Scientist: The target is inosine 5'-monophosphate dehydrogenase from Bacteroidota, with this sequence: MNTEKSIKSILTTKILAIAPDDTMLKIEEIFDTFPIHHILVTVGNELKGIISKHDVLHVYQYHADQGQVPDRSKITAGDIMTEDPITLDVDDTLGLAADIFLSNKIHSIPILNGFELAGIITNHDLMKECFK

The starting design is an 83-residue minibinder: SDKAANATPEERKKALEQAISAAELLMAELKKNGDKENFADAEEKYKALKDHQAGKGVVFSYLELLVILDDLNYALEDAILPN

Computed backbone of the complex, before any changes:
Amino acid sequence: MNTEKSIKSILTTKILAIAPDDTMLKIEEIFDTFPIHHILVTVGNELKGIISKHDVLHVYQYHADQGQVPDRSKITAGDIMTEDPITLDVDDTLGLAADIFLSNKIHSIPILNGFELAGIITNHDLMKECFK
Amino acid sequence: SDKAANATPEERKKALEQAISAAELLMAELKKNGDKENFADAEEKYKALKDHQAGKGVVFSYLELLVILDDLNYALEDAILPN
């Protein structure tokens, strides 16, 4: 892996984003439909949060601990999401991204171009760079 | 990164051994699950790590071994989740 390469050199433009008031039903449908592990939560072009498959599982675990099943039609992306996620810029390096992944035990980083959401990078994207 | 530049030989060997072990655990779990596509991916990583250990093929840096190990551990966590 060339740690001095910019994130933009490997960034894809495909972003799946939803609104804060979208339901857990929609979140699960997206994870079932697309081969992704993270969904961004936005209002317009403003990033509000990030949701992983593990976040959804945690909702099930939380309700199960109370002898309950979650009401997926009422639980929203805003309820589930991690707010104010760590972000990087398209001009940041792969080395910085690796350091952030390893230091923070996170697996996706939203990427900005200035103030606009440009994409997402994953730990798996960096792993693939190790084999090139 | 400065972390990778400062790794001792022992740290490099340990990271490699951990990555190989993680790949073995992931392969076993994916085989149980019948997940052929992810098994093939894990097997490719495993073979490359074993080749490195044998002094052939791609030589991974310490940083790369940590990135690979993190990816394998994350994949293993996903593989053991209930359906």

How does it sit on the target?

Colleague: All structures and binding outcomes here come from computation, not experiment. The binder's third helix supplies most of the interface. Its Leu63, Leu66, Val67 and Ile68 cover a largely nonpolar target patch formed by Ala98, Leu102, Leu126, Met127, Cys130 and Phe131. Binder Glu64 hydrogen-bonds to the backbone of target Met1, and binder Asp71 to target His124. Farther along, Tyr74 meets target His54 and His107, and Leu81 meets target Leu57. Lys45 and Ala48 from the second helix join the binder's loop residue Phe60 around target Phe131.

Scientist: Call the best design so far the parent. What does A4Y do, in the binder's opening loop?

Colleague: Predicted affinity is higher. Alanine has no lasting contact, whereas tyrosine lies against target Asp99 and Leu102 and hydrogen-bonds to Asp99. Binder Lys3 also gains a salt bridge to that aspartate, so the larger side chain seems to anchor the loop. This candidate becomes the parent.

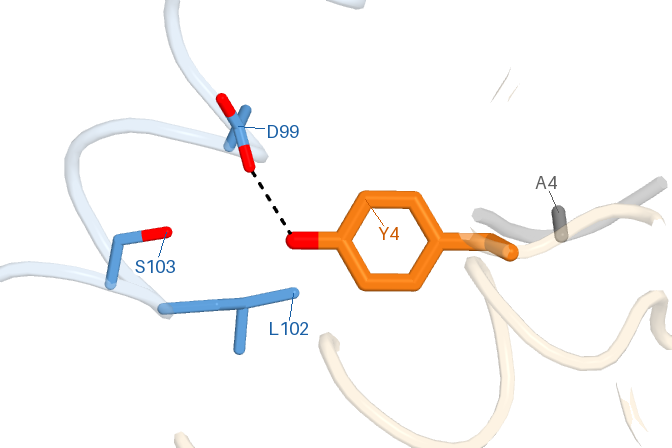
A4Y beside target Asp99, Leu102 and Ser103, with the old side chain gray, the new one orange and target residues blue. In every panel, a dashed line is a polar contact in that particular model; a bond that most other predictions lack is treated as absent in the text.

Scientist: And L66M, in the third helix?

Colleague: It ranks far worse, and the parent stays. Leucine rests on target Leu102, but with methionine the binder cannot be placed reliably. Leucine's compact, branched shape may matter, though there are no new contacts to interpret.

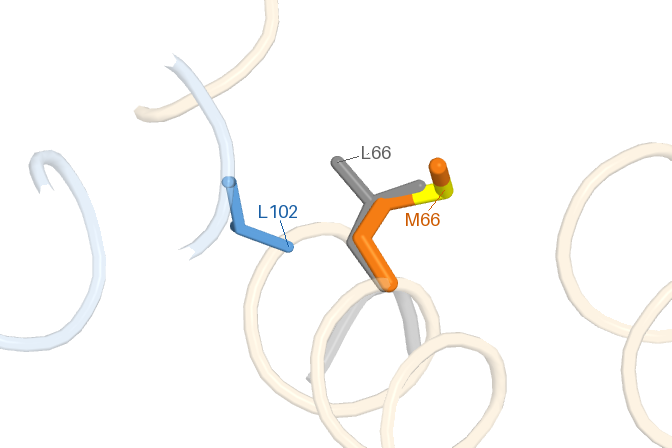
L66M near target Leu102, with the candidate overlaid on the parent's pose.

Scientist: What about D78M, toward the end of that helix?

Colleague: This ranks better and is carried forward. Aspartate's hydrogen bond to target His37 gives way to methionine lying against both His37 and His54. A flexible, nonpolar chain plausibly suits the faces of those rings.

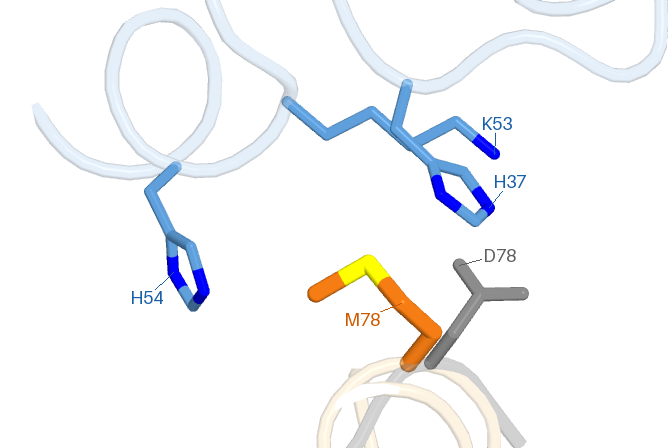
D78M with target His37, Lys53 and His54.

Scientist: How does D41E fare, in the second helix?

Colleague: Predicted affinity is essentially unchanged. Aspartate only grazes target His124, while glutamate, one carbon longer, reaches it with a hydrogen bond. That bond brings no clear advantage, so the parent keeps Asp41.

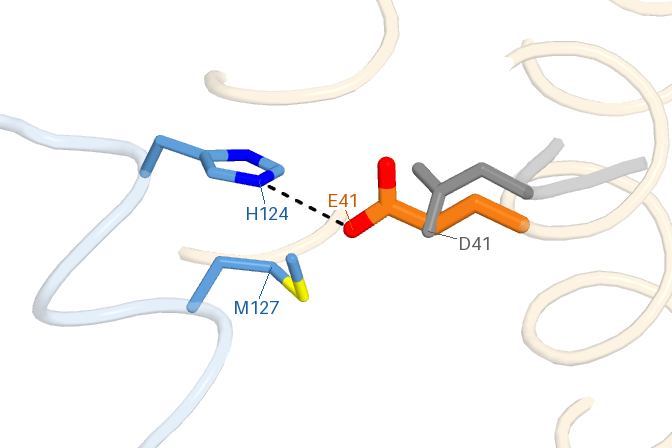
D41E with target His124 and Met127.

Scientist: Suppose the third helix takes D71F?

Colleague: It ranks about the same and is not kept. Phenylalanine still touches target His124 and Met127 and adds Asn123, but loses aspartate's hydrogen bond to His124. The parent's bond from binder Asp70 to target His107 goes too. The added packing may simply offset those losses.

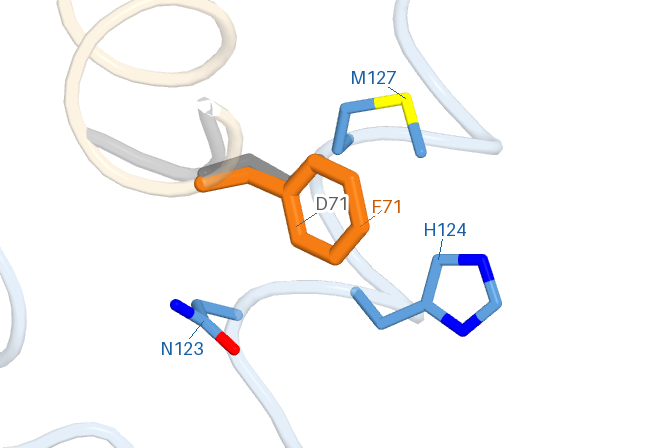
D71F with target Asn123, His124 and Met127.

Scientist: What happens with L66M, I68F and D70L together, all in the third helix?

Colleague: Predicted affinity is far lower, so all three are dropped. Met66 still meets target Leu102, Phe68 trades target Cys130 for Met127, and Leu70 exchanges the bond to target His107 for broader packing. Elsewhere, binder Tyr4 leaves target Asp99, and binder Phe60 moves from target Phe131 to Cys130. Disturbing those anchors may outweigh the new contacts. L66M is harmful alone, but the effects of its companions cannot be separated.

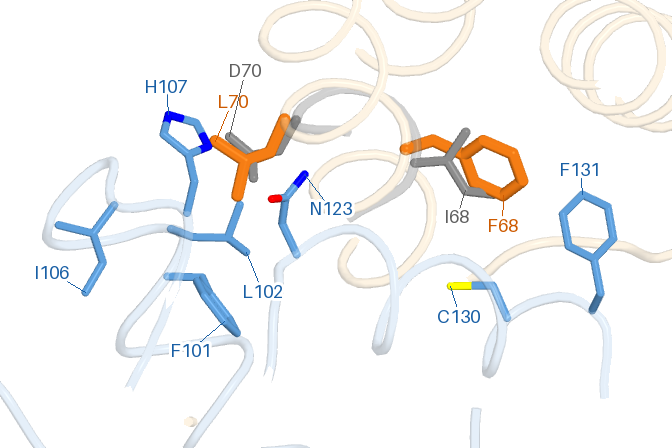
D70L and I68F amid target Phe101, Leu102, His107, Asn123, Cys130 and Phe131.

Scientist: What does M78E do?

Colleague: The candidate ranks worse, and methionine stays. Glutamate only brushes target His54 and Leu57, giving up methionine's fit against His37 and His54. Binder Tyr74 also shifts from target His37 to His54. Lost packing around His37 is a likely cost in this parent.

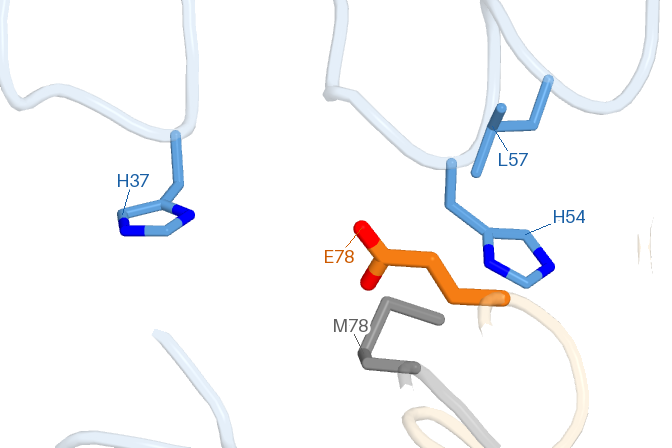
M78E with target His37, His54 and Leu57.

Scientist: How about F60I in the loop, combined with E64D and D71F?

Colleague: The ranking hardly moves, so the parent stands. Ile60 keeps the contact with target Phe131, which binder Leu49 and Val58 now also reach. The shorter Asp64 retains the backbone bond to target Met1 but no longer packs against it. Phe71 again swaps hydrogen bonding for packing. The set is tolerated, although gains and losses could be cancelling.

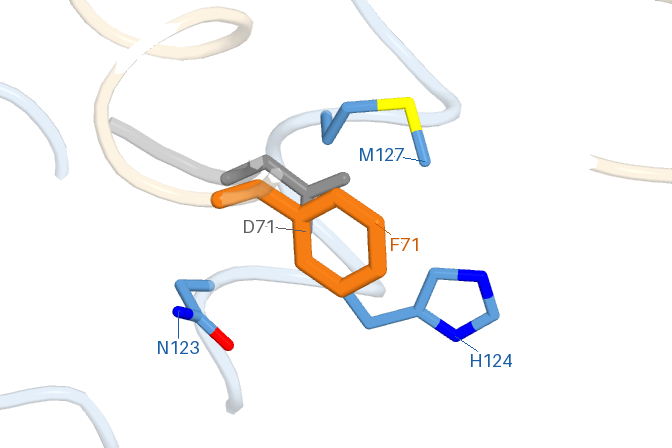
D71F, from the combined candidate, with target Asn123, His124 and Met127.

Scientist: And F60Y alone?

Colleague: That ranks far worse and is discarded. Phenylalanine sits against target Phe131, while the tyrosine candidate has no dependable bound arrangement. The only addition is a hydroxyl, which might be costly to bury in nonpolar surroundings.

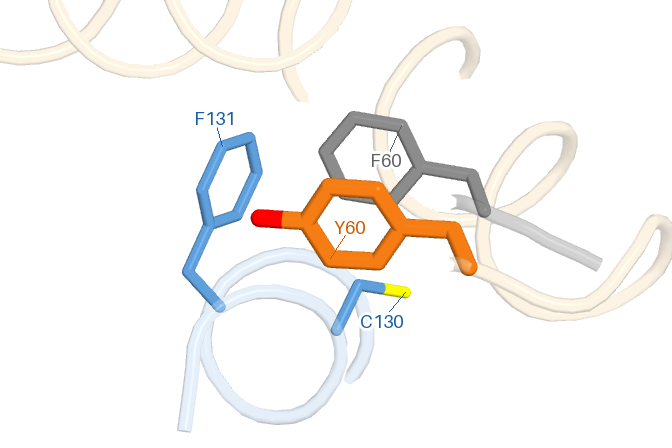
F60Y overlaid on the parent's pose, near target Cys130 and Phe131.

Scientist: What comes of L66Y?

Colleague: Much lower predicted affinity, so leucine remains. Tyrosine still touches target Leu102, but the binder's opening loop suffers: Lys3 loses its links to target Asp99 and Ser103, and Tyr4 its hydrogen bond to Asp99. The ring may crowd that loop. Together with the methionine result, this suggests a site that is particular about shape.

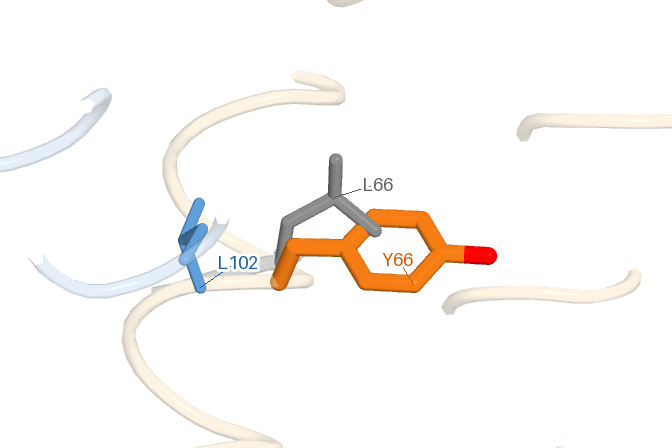
L66Y beside target Leu102.

Scientist: What if Y4M, F60W and M78L come together?

Colleague: They rank far worse and are not kept. The whole binder shifts. Its residue 4 leaves target Asp99 and Leu102 for Glu28, Trp60 finds no stable partner, and residue 78 leaves the target histidines to skim Leu102 and Asn123. Binder Lys3 loses its polar links, and Lys45 its contact with target Phe131. With three regions altered, no single replacement can take the blame.

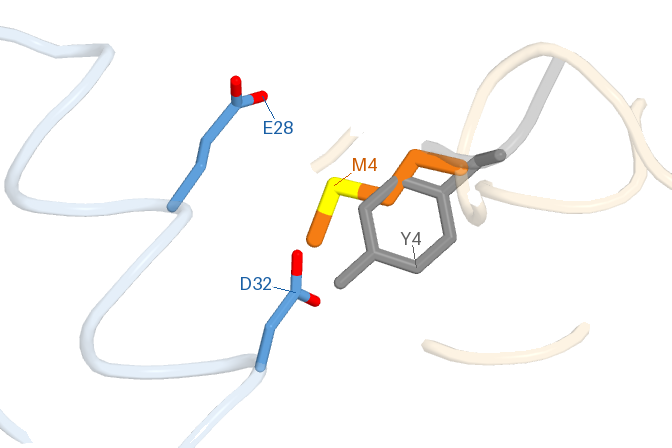
Y4M near target Glu28 and Asp32, with the parent overlaid on the new pose.

Scientist: How does V67M compare, in the third helix?

Colleague: It comes out about level with the parent, which keeps valine. Valine contacts target Leu126, Met127 and Cys130; methionine retains Leu126 but turns toward Ala98, Leu102 and Asn123. Binder Asp70 switches its hydrogen bond from target His107 to Asn123. The longer chain seems to redistribute contacts without improving the fit.

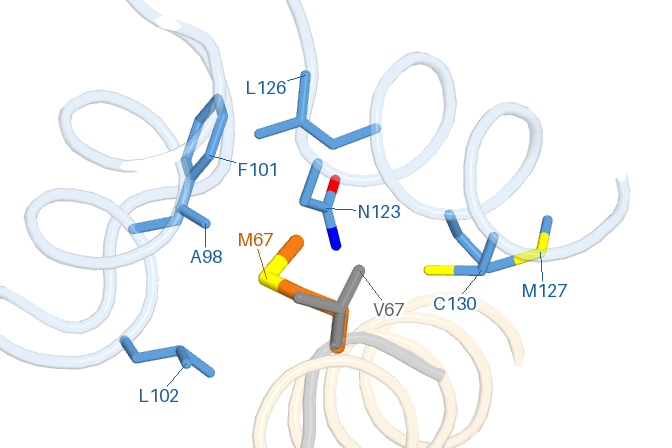
V67M among target Ala98, Leu102, Asn123, Leu126, Met127 and Cys130.

Scientist: What about D41E and D71F with P82F, at the end of the third helix?

Colleague: Predicted affinity is higher, and this becomes the parent. Glu41 hydrogen-bonds to target His124, while Phe71 covers target Asn123, His124 and Met127. Where proline scarcely reaches target Leu57, Phe82 lies against both Leu57 and Lys53. Binder Tyr74 gains a bond to target His37, though Asp70 loses its bond to target His107. D41E and D71F are each neutral alone, so the gain could come from Phe82, from Glu41 supplying the bond that Phe71 gives up, or from both.

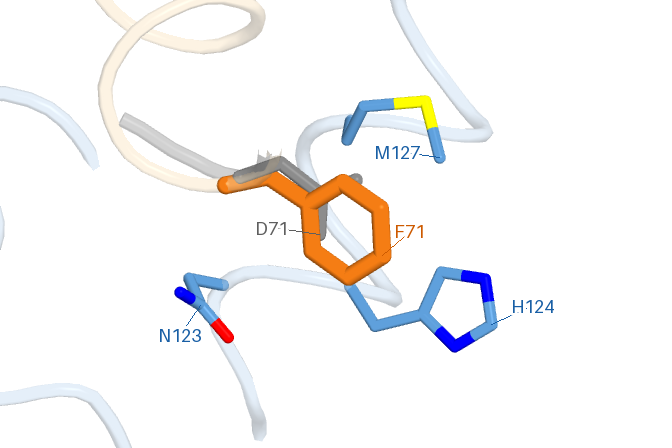
D71F, one of the three replacements, with target Asn123, His124 and Met127.

Scientist: On that parent, what does E77D do?

Colleague: There is no real change in rank, and Glu77 stays. Both acids hydrogen-bond from the third helix to target His54. The shorter aspartate loses the packing against that ring, which apparently matters little.

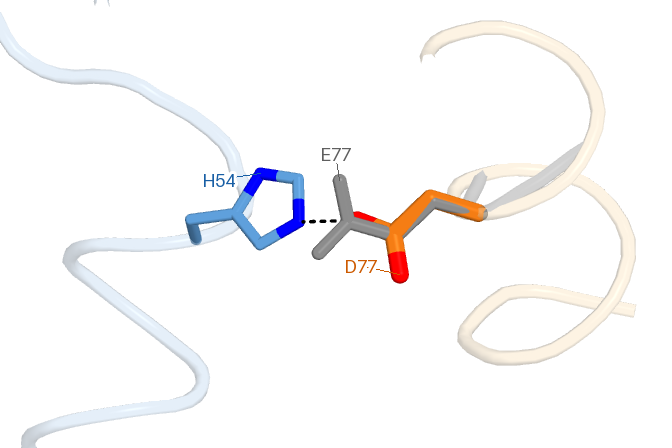
E77D beside target His54.

Scientist: And M78E in this setting?

Colleague: Here it ranks about the same, so it is not adopted. Methionine in this parent touches target His37 and Lys53. Glutamate instead hydrogen-bonds to His37 and rests against His54, while binder Tyr74 loses its bond to His37. Glutamate makes firmer contacts than in the earlier parent, which may explain why the same replacement now carries no clear cost.

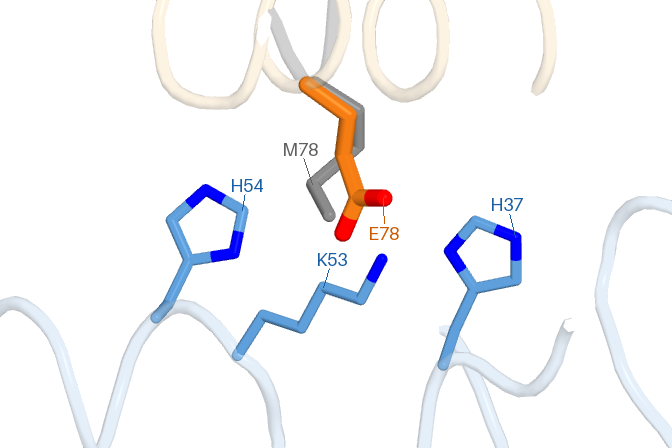
M78E with target His37, Lys53 and His54.

Scientist: What is the effect of F71Y?

Colleague: Predicted affinity holds steady, and Phe71 is retained. Either ring covers target Asn123, His124 and Met127, and the hydroxyl adds no bond to the target. Binder Glu77 loses its packing on target His54, again without evident penalty.

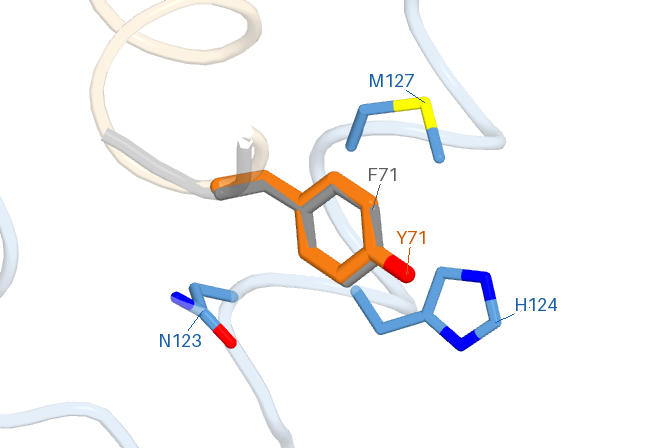
F71Y with target Asn123, His124 and Met127.

Scientist: How do E41I, L63M and D70Q fare as a set?

Colleague: The candidate ranks far worse and is set aside. In the parent, Glu41 bonds to target His124, Leu63 touches target Met1, and Asp70 lies against target Leu102. With the replacements, no trustworthy pose emerges, so contacts cannot show which change is responsible.

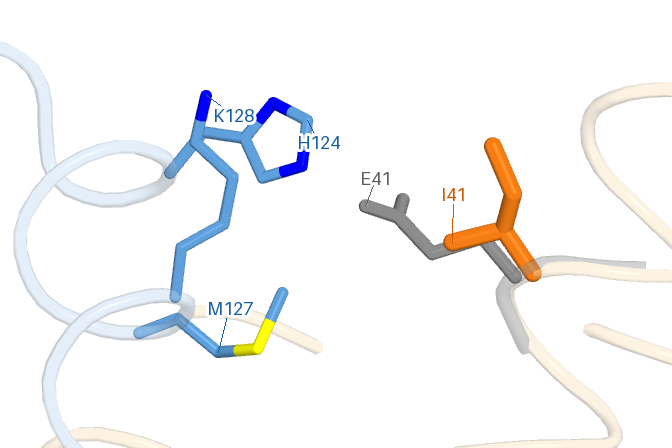
E41I near target His124, Met127 and Lys128, with the candidate overlaid on the parent's pose.

Scientist: What about E41Y?

Colleague: It ranks roughly level, leaving Glu41 in place. Tyrosine preserves the hydrogen bond and packing with target His124 and adds Met127, which binder Val67 and Ile68 also pick up. A negative charge therefore seems unnecessary here, and the extra contacts bring no clear reward.

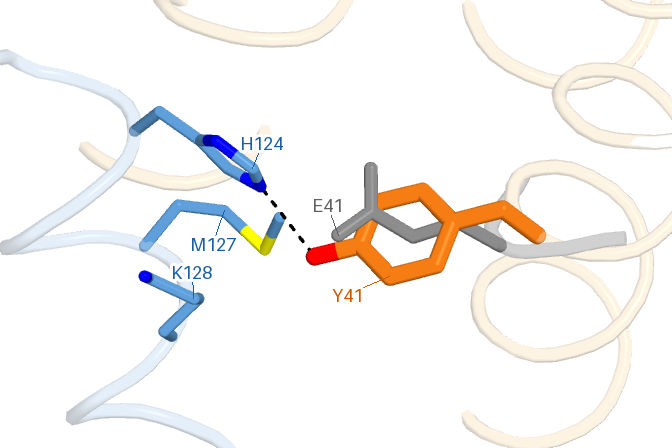
E41Y with target His124, Met127 and Lys128.

Scientist: And K3L, in the opening loop?

Colleague: Predicted affinity is about the same, and the parent keeps lysine. Leucine loses the salt bridge to target Asp99 and the hydrogen bond to Ser103, and binder Tyr4 stops packing against Asp99. Those polar links may be worth little, perhaps because water competes for them.

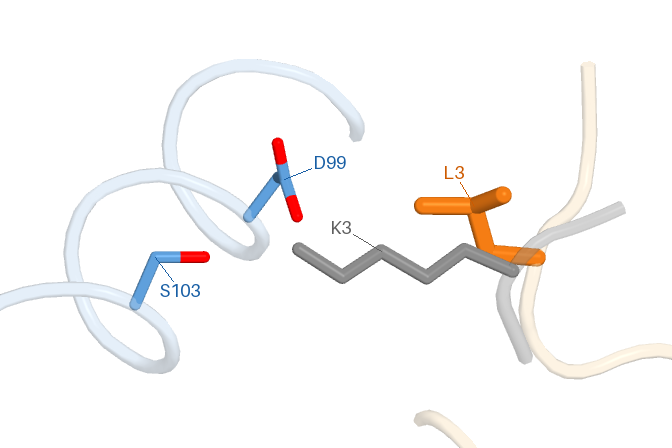
K3L with target Asp99 and Ser103.

Scientist: Which design ranks best overall?

Colleague: The one carrying A4Y, D41E, D71F, D78M and P82F, which ranks far better than the start and has a confidently predicted interface. Its sequence is: SDKYANATPEERKKALEQAISAAELLMAELKKNGDKENFAEAEEKYKALKDHQAGKGVVFSYLELLVILDFLNYALEMAILFN

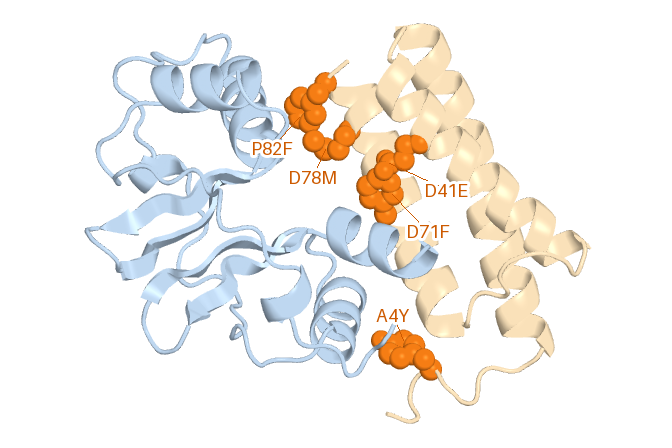
The final complex, with the target pale blue, the binder pale orange and side chains that differ from the start as orange spheres.

Scientist: So what does this target want from a binder?

Colleague: The predictions favor a helix that lays nonpolar side chains across target Leu102, Leu126, Cys130 and Phe131, with support at both ends. On the binder, that means leucine at 66, nonpolar residues at 67 and 68, and phenylalanine at 60, although isoleucine there is tolerated in one combination. Tyrosine at 4 adds packing and a hydrogen bond at target Asp99. Methionine at 78 suits the area around target His37, with glutamate matching it in only one parent. As a group, a hydrogen-bonding residue at 41 and aromatic rings at 71 and 82 are also favored, engaging the target around His124 and Leu57.

Binder positions 3, 41, 67, 71 and 77 each accept at least one alternative with little change in predicted affinity. The predictions argue against methionine or tyrosine at 66, tyrosine at 60, and combinations that pull the binder's loops away from target Asp99 and Phe131.